The site on this rhodanese domain protein from an unclassified Hydrogenobaculum posed a problem of mixed chemistry. Largely nonpolar side chains, including F11, M60, C84 and Y87, lay among charged ones such as D57, K61 and K64. Covering nonpolar surface is generally favorable, whereas stripping water from a charge without supplying a partner is costly. Every structure and binding outcome described here was computed rather than measured.

Target sequence: MSLPSEENICFDKVPSVSAEEAKTLLEKNKDYVLLDVRTKMEYDKWRIEGAKLYSLDTLMKTYKELDKSKKYLIICLSGGRSACATYALRQLGFEAFNIRGGMLEWPYETIGSFDDL

Starting binder sequence: NEEEEEGEEGRRRRERLAPIIIYILFILNEIEDILEELNEEEDEEIEEMLRIVDEIFDILMRILTSLF

Predicted structure:
């Protein structure tokens, strides 16, 4: 891992996938794991079934639990925290992708809903 | 905690600061690993250094999360 350059680092340019791509990958390939990097309260009230909670505020310690042979799809509320988490995980050598639009744009089934937040 | 309405300055601040803070956090993890290795016999000075590293880590994590 190297010192960030003087060039701007744009989190919008981290590797990313659409919700549709993420759902397809999770259904068809068991090497993909869904990580939710929101707070525990957000996760408990509204989440995608099967997502594993790895809150951004502790991720820089808890990443050691993650399996580097897996591929990670990262979600938060709207995409900001998950882009940061994706960047961090890739600097650590993980294969990670940001889910664009987050929970707010996730069009498939969830446990709970936005209104429960 | 993501805010619904973020200005262009907030985005630039995040993009400039977050990668640097993340890099520093990685260095602190390396320092912690070295201190734990040196602490084979529970040295009180090393234990105090570890506590200081943890405090710095927590402060930086709070700054990082405040950007989102």
């Amino acid at each position: 891992m190297s010192l960030p350059s003087e060039e701007n680092i744009c989190f919008d340019k981290v590797p990313s996938v659409s919700a549709e791509e993420a759902k397809t990958l999770l259904e068809k390939n068991k090497d993909y794991v869904l990580l939710d990097v929101r707070t525990k309260m957000e996760y408990d009230k509204w989440r995608i079934e099967g997502a594993k909670l790895y809150s951004l505020d502790t991720l820089m310690k808890t990443y050691k639990e993650l399996d580097k042979s897996k591929k990670y799809l990262i979600i938060c509320l709207s995409g900001g925290r998950s882009a940061c988490a994706t960047y961090a995980l890739r600097q650590l050598g993980f294969e990670a992708f940001n889910i664009r639009g987050g929970m707010l744009e996730w069009p498939y089934e969830t446990i709970g809903s936005f209104d429960d937040l | 905690n993501e805010e619904e309405e973020e200005g262009e300055e907030g985005r630039r601040r995040r993009e400039r600061l977050a990668p640097i803070i993340i890099y520093i956090l990685f260095i602190l993890n390396e320092i912690e690993d070295i201190l734990e290795e040196l602490n084979e016999e529970e040295d009180e000075e090393i234990e105090e250094m570890l506590r200081i590293v943890d405090e710095i880590f927590d402060i930086l994590m709070r700054i990082l999360t405040s950007l989102f």

The 68-residue minibinder met the target with two helices and its C-terminal residue. Each mutant was made from, and compared with, the best design so far, termed the reference.

## D54→L

The D54→L mutant was a far poorer predicted binder and was discarded. Binder D54 had only grazed target K61, yet with leucine no reliable binding mode emerged. Losing a negative charge near the lysine may have mattered, although so slight a contact hardly explained the size of the effect.

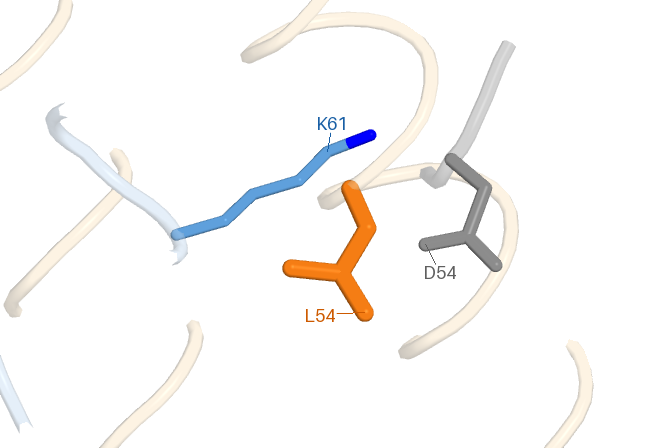
D54→L beside target K61, with the old side chain in gray, the new one in orange and the target in blue. Throughout, dashed lines are the polar contacts of just the one model drawn; the text counts only contacts that most of the models share.

## E2→R, I22→E, D33→P and F57→W

With E2→R, I22→E, D33→P and F57→W, predicted affinity fell, and the reference stood. Binder I22 had rested on target Y87 and A88, D33 had paired with target K64, and F57 had covered target M60 and K61, while E2 had no lasting partner. The mutant could not be placed with confidence. A carboxylate on nonpolar surface and a proline within a helix were both plausible liabilities.

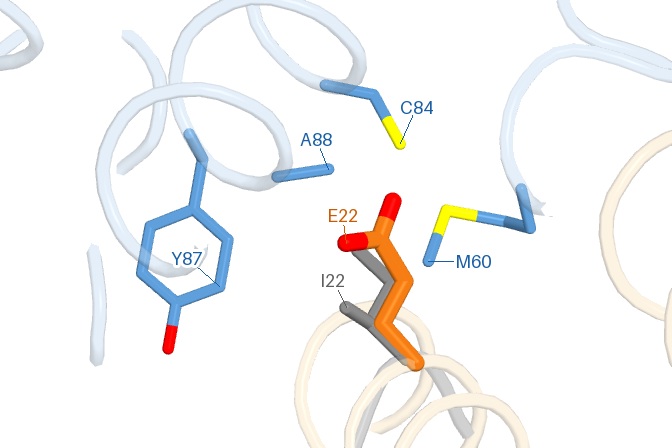
I22→E, overlaid on the reference pose, with target M60, C84, Y87 and A88.

## Y23→R and F26→L

The pair Y23→R and F26→L outperformed the starting design in silico and was carried forward. Binder Y23 had lain along target residues M1 to P4, whereas arginine merely brushed P4. Binder L26 kept the contacts with target M60, Q91 and L92 but lost A88. Since contact diminished, the gain may have reflected an easier fit.

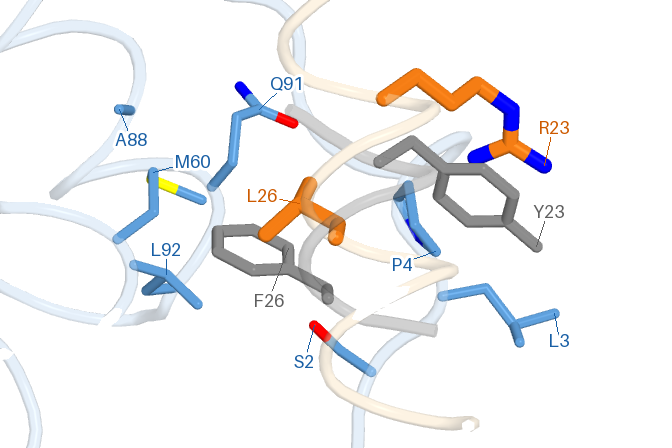
F26→L and Y23→R with target S2, L3, P4, M60, A88, Q91 and L92.

## E15→Q, L17→I, P19→L and T65→M

Combining E15→Q, L17→I, P19→L and T65→M raised predicted affinity and gave a new reference. Binder L19 reached target I9 and C10 as well as F11 and Y87, which proline had touched, and leucine generally suits a helix better. Binder Q15 stayed on target F11 without placing a like charge near target D12, which now formed a salt bridge with binder R12. M65 kept threonine's target partners, L56 and D57, and binder I17 remained off the interface. No single substitution could be credited.

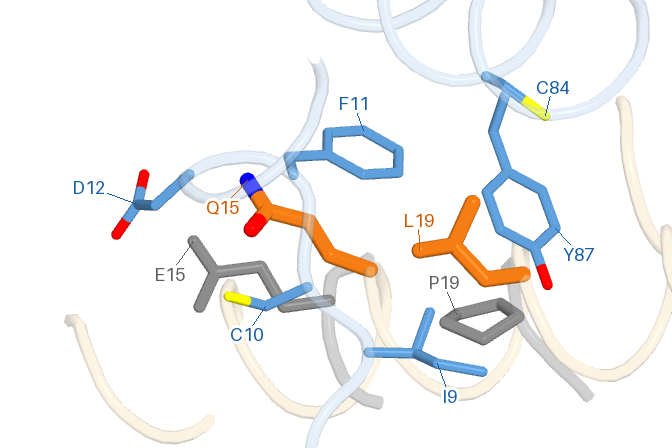
P19→L and E15→Q with target I9, C10, F11, D12, C84 and Y87.

## Q15→E and M61→A

Q15→E with M61→A left predicted affinity about level, and neither was retained. Binder residue 15 still touched target F11, and alanine, like methionine, touched target D57. Binder E32 lost a salt bridge to target K61, perhaps offset by new packing against target Y63 and L56.

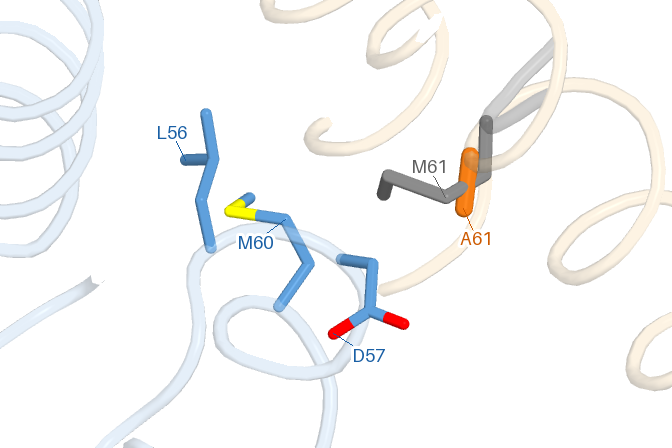
M61→A with target L56, D57 and M60.

## L19→I, L26→Y, N29→R and F68→L

The mutant carrying L19→I, L26→Y, N29→R and F68→L greatly underperformed in silico and was dropped. In the reference, binder L19 and F68 had both packed against target F11, L26 had met target M60, Q91 and L92, and N29 had hydrogen-bonded to the backbone of target M60. Disturbing these regions together yielded no credible complex, leaving the cause unresolved.

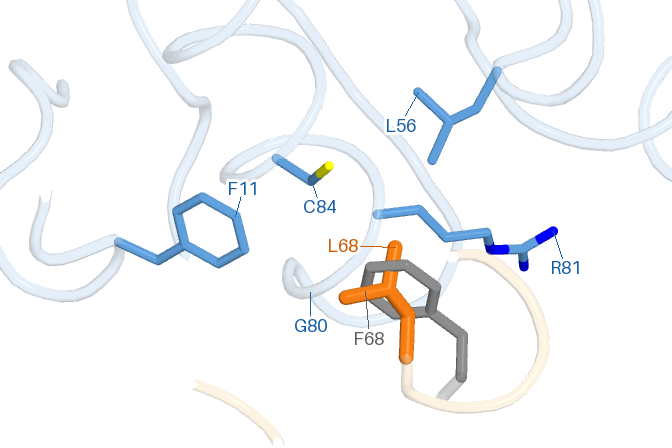
F68→L with target F11, L56, G80, R81 and C84.

## L26→F

On the reversion L26→F, predicted affinity fell sharply, so leucine stayed. Phenylalanine kept leucine's partners and added target A88, but binder L19 lost target C10, and binder R23 lost target I9 and Y87. The larger ring may have shifted the first helix, gaining local contact at its neighbors' expense.

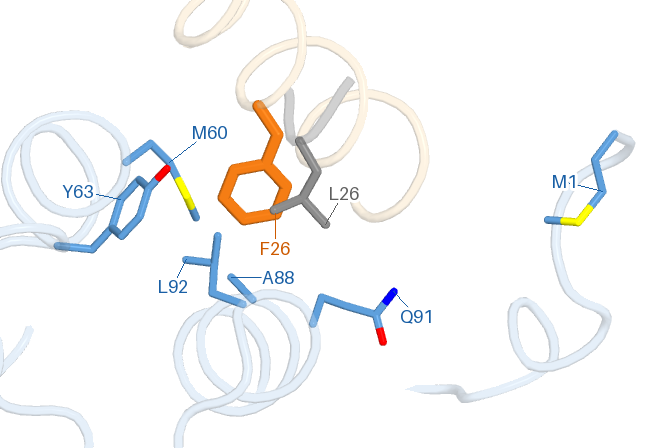
L26→F with target M1, M60, Y63, A88, Q91 and L92.

## I22→Y

I22→Y produced a much poorer predicted binder and was not kept. Isoleucine had nestled against target C84, Y87 and A88, whereas the tyrosine mutant had no dependable pose. The space against this target helix was probably too shallow for an aromatic ring.

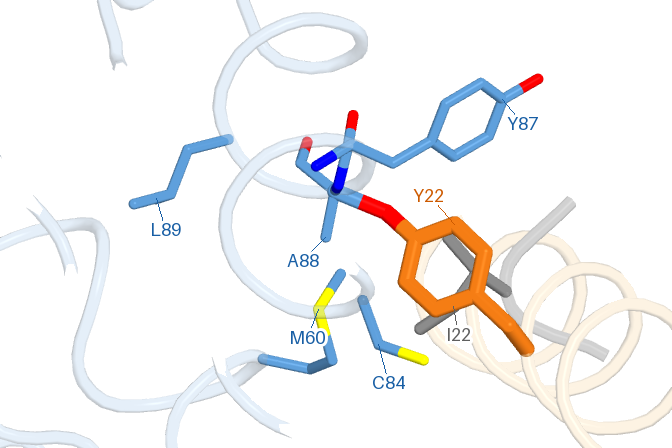
I22→Y with target M60, C84, Y87, A88 and L89.

## I22→V

I22→V produced a better predicted binder, which became the reference. Valine, one carbon smaller, retained target C84, Y87 and A88. Binder R12 and Q15 gained contact with target C10, and Q15 hydrogen-bonded to the backbone of target F11, although binder R23 and F57 lost target I9 and K61, respectively. Less bulk may have let the helix settle more favorably.

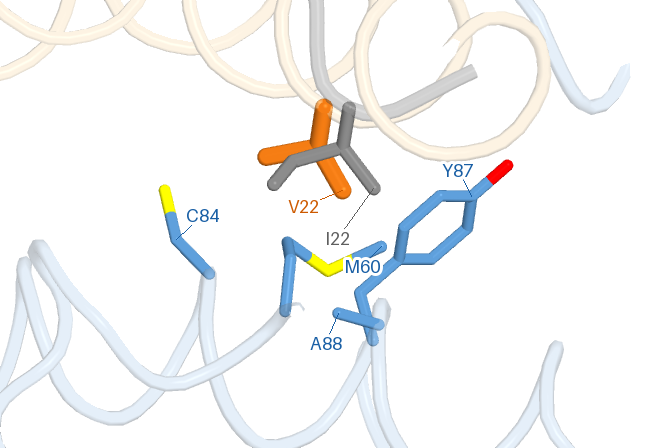
I22→V with target M60, C84, Y87 and A88.

## L19→K and I20→G

After L19→K and I20→G, predicted affinity fell steeply, and the reference was unchanged. Lysine kept target F11 and Y87 but gave up I9, C10 and C84, while glycine lost a marginal contact with target N8. New packing on target M60, K61 and C84 evidently did not compensate. Either a partly buried charge or a glycine-weakened helix could have been responsible.

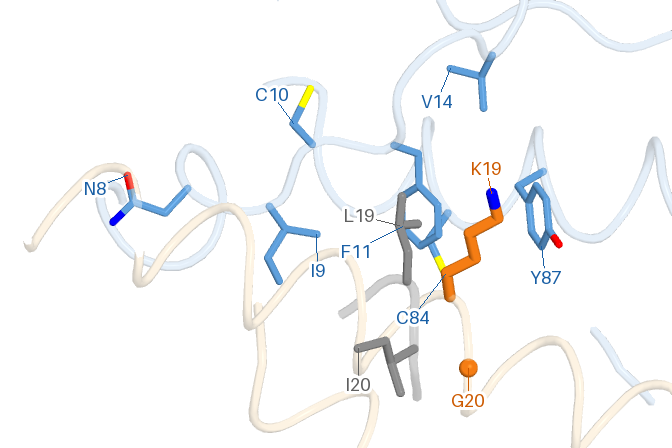
L19→K and I20→G with target N8, I9, C10, F11, C84 and Y87.

## Q15→E and A18→F

Together, Q15→E and A18→F underperformed severely in silico and were set aside. Both original residues had touched target F11, with glutamine also bonding to its backbone, and the mutant's placement was uncertain. Because glutamate had been tolerated in earlier designs, crowding by phenylalanine seemed the likelier cause, though the newly acquired hydrogen bond was also at stake.

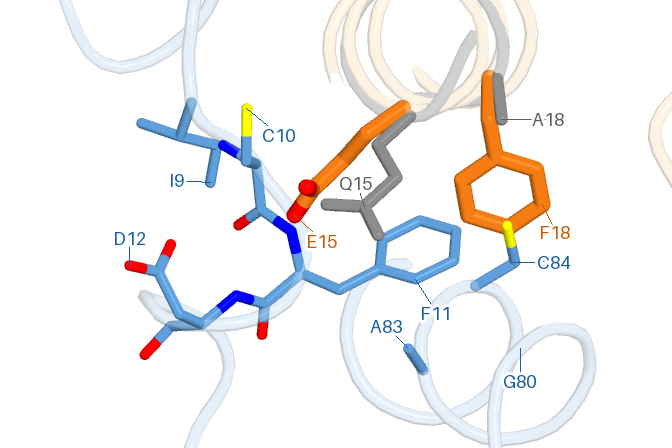
Q15→E and A18→F, overlaid on the reference pose, with target C10, F11, D12 and C84.

## R12→V, F57→W, M61→F and F68→V

With R12→V, F57→W, M61→F and F68→V, predicted affinity rose, and all four entered the reference. Binder W57 extended from target M60 to D57 and K61, and binder F61 touched target L56 as well as D57. Binder V68 kept target F11, G80 and R81 but released C84, and binder V12 left the interface. Binder N29 exchanged a hydrogen bond to target Y63 for one to the M60 backbone. Broader aromatic coverage may have outweighed the losses, but the contributions were not separated.

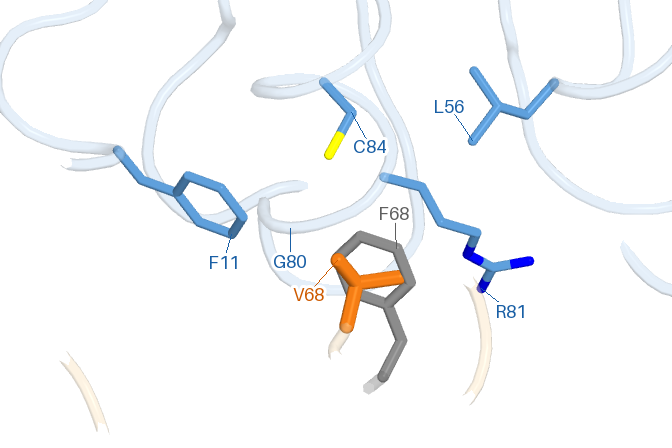
F68→V with target F11, L56, G80, R81 and C84.

## E32→D

The E32→D mutant roughly matched the reference in silico and was not adopted. The shorter acid lost the salt bridge to target K61, and binder R23 parted from target L3, suggesting that neither interaction was essential.

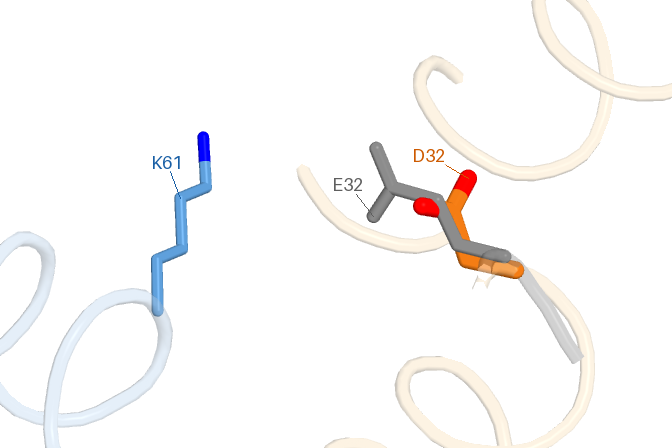
E32→D with target K61.

## R16→N, A18→V, I20→A and E32→M

R16→N, A18→V, I20→A and E32→M made a far poorer predicted binder, and none was kept. Binder N16 gained a hydrogen bond to target K13, but V18 lost target F11 and only skimmed C84. Binder Q15 lost its backbone hydrogen bond, and L19 withdrew from target I9 and C84. Binder residue 20 had no steady partner before or after, and the salt bridge removed by M32 had appeared dispensable, so suspicion fell on the added bulk at position 18.

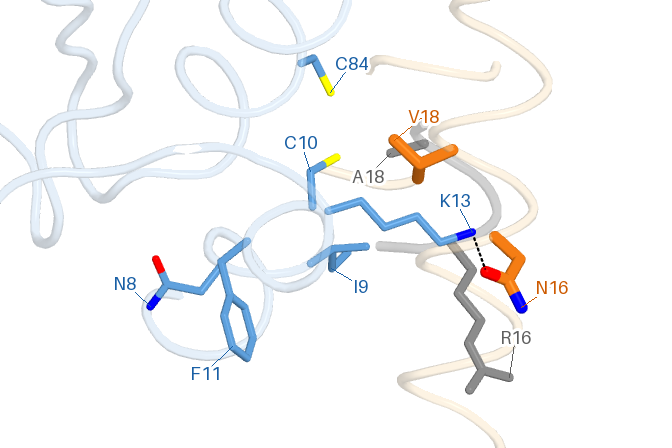
A18→V and R16→N with target N8, I9, C10, F11, K13 and C84.

## Q15→F, A18→V, V22→I and W57→F

The combination of Q15→F, A18→V, V22→I and W57→F underperformed by a wide margin in silico and was rejected. No trustworthy pose remained to interpret. Phenylalanine could not supply glutamine's side-chain hydrogen bond to target F11, binder residue 18 was again enlarged, and the other substitutions reversed changes previously carried forward.

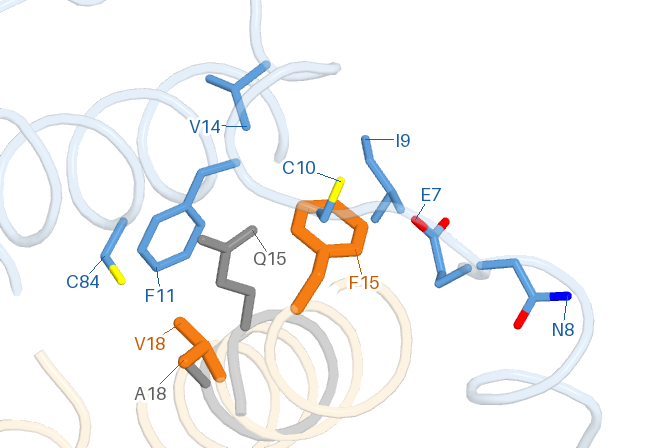
Q15→F and A18→V, overlaid on the reference pose, with target I9, C10, F11 and C84.

## Q15→Y, L19→W, W57→R and F61→K

When Q15→Y, L19→W, W57→R and F61→K were introduced, predicted affinity fell far below that of the reference, which was retained. The complex could not be modelled reliably. Large rings may have crowded the target loop around F11, where binder Q15 and L19 had fitted, while positive charges replaced aromatic packing on target L56, D57, M60 and K61.

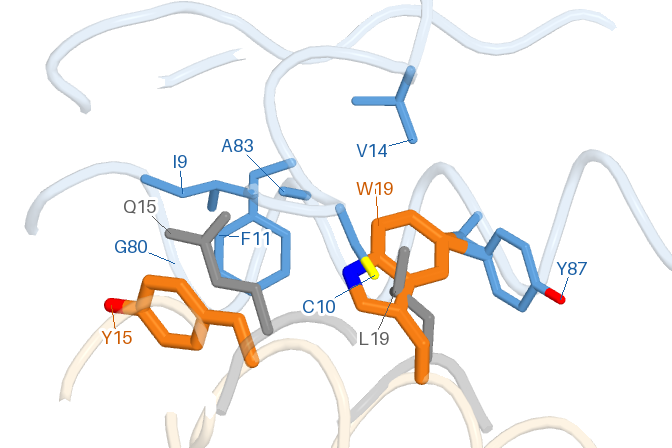
L19→W and Q15→Y with target I9, C10, F11, V14 and Y87.

## The resulting interface

The best design was the mutant that introduced R12→V, F57→W, M61→F and F68→V, having inherited E15→Q, L17→I, P19→L, I22→V, Y23→R, F26→L and T65→M. It was a far better predicted binder than the start, with a confidently modelled interface.

Final binder sequence: NEEEEEGEEGRVRRQRIALIIVRILLILNEIEDILEELNEEEDEEIEEMLRIVDEIWDILFRILMSLV

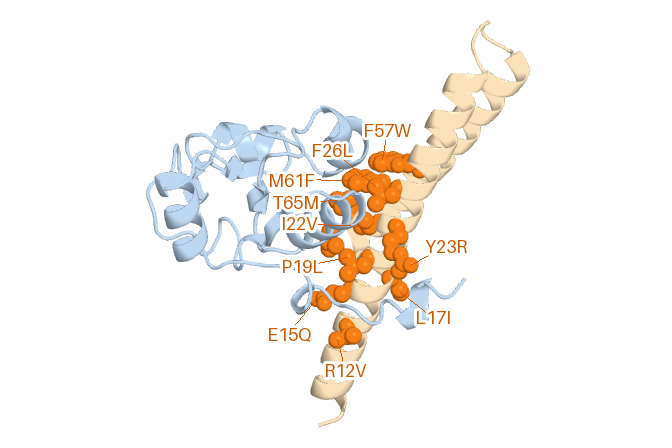
The final complex, with the target in pale blue, the binder in pale orange and side chains differing from the start as orange spheres.

The predictions favored closely sized nonpolar side chains on the binder's first helix: alanine at 18 against target F11, leucine at 19 between the target's I9–F11 loop and Y87, valine at 22 against target C84, Y87 and A88, and leucine at 26 against target M60, Q91 and L92. Larger binder residues, W57, F61 and M65, were accommodated along the target helix bearing L56, with V68 beside target F11, G80 and R81. Binder amides at 15 and 29 bonded to the target backbone, and acids at 33 and 54 paired with target K64 and K61, respectively.

Single substitutions argued most clearly against tyrosine at binder position 22, phenylalanine at 26 and leucine in place of D54. Less directly, the combined mutants disfavored enlarging binder A18, placing charge at 19 or 22, and introducing proline or glycine into the first helix.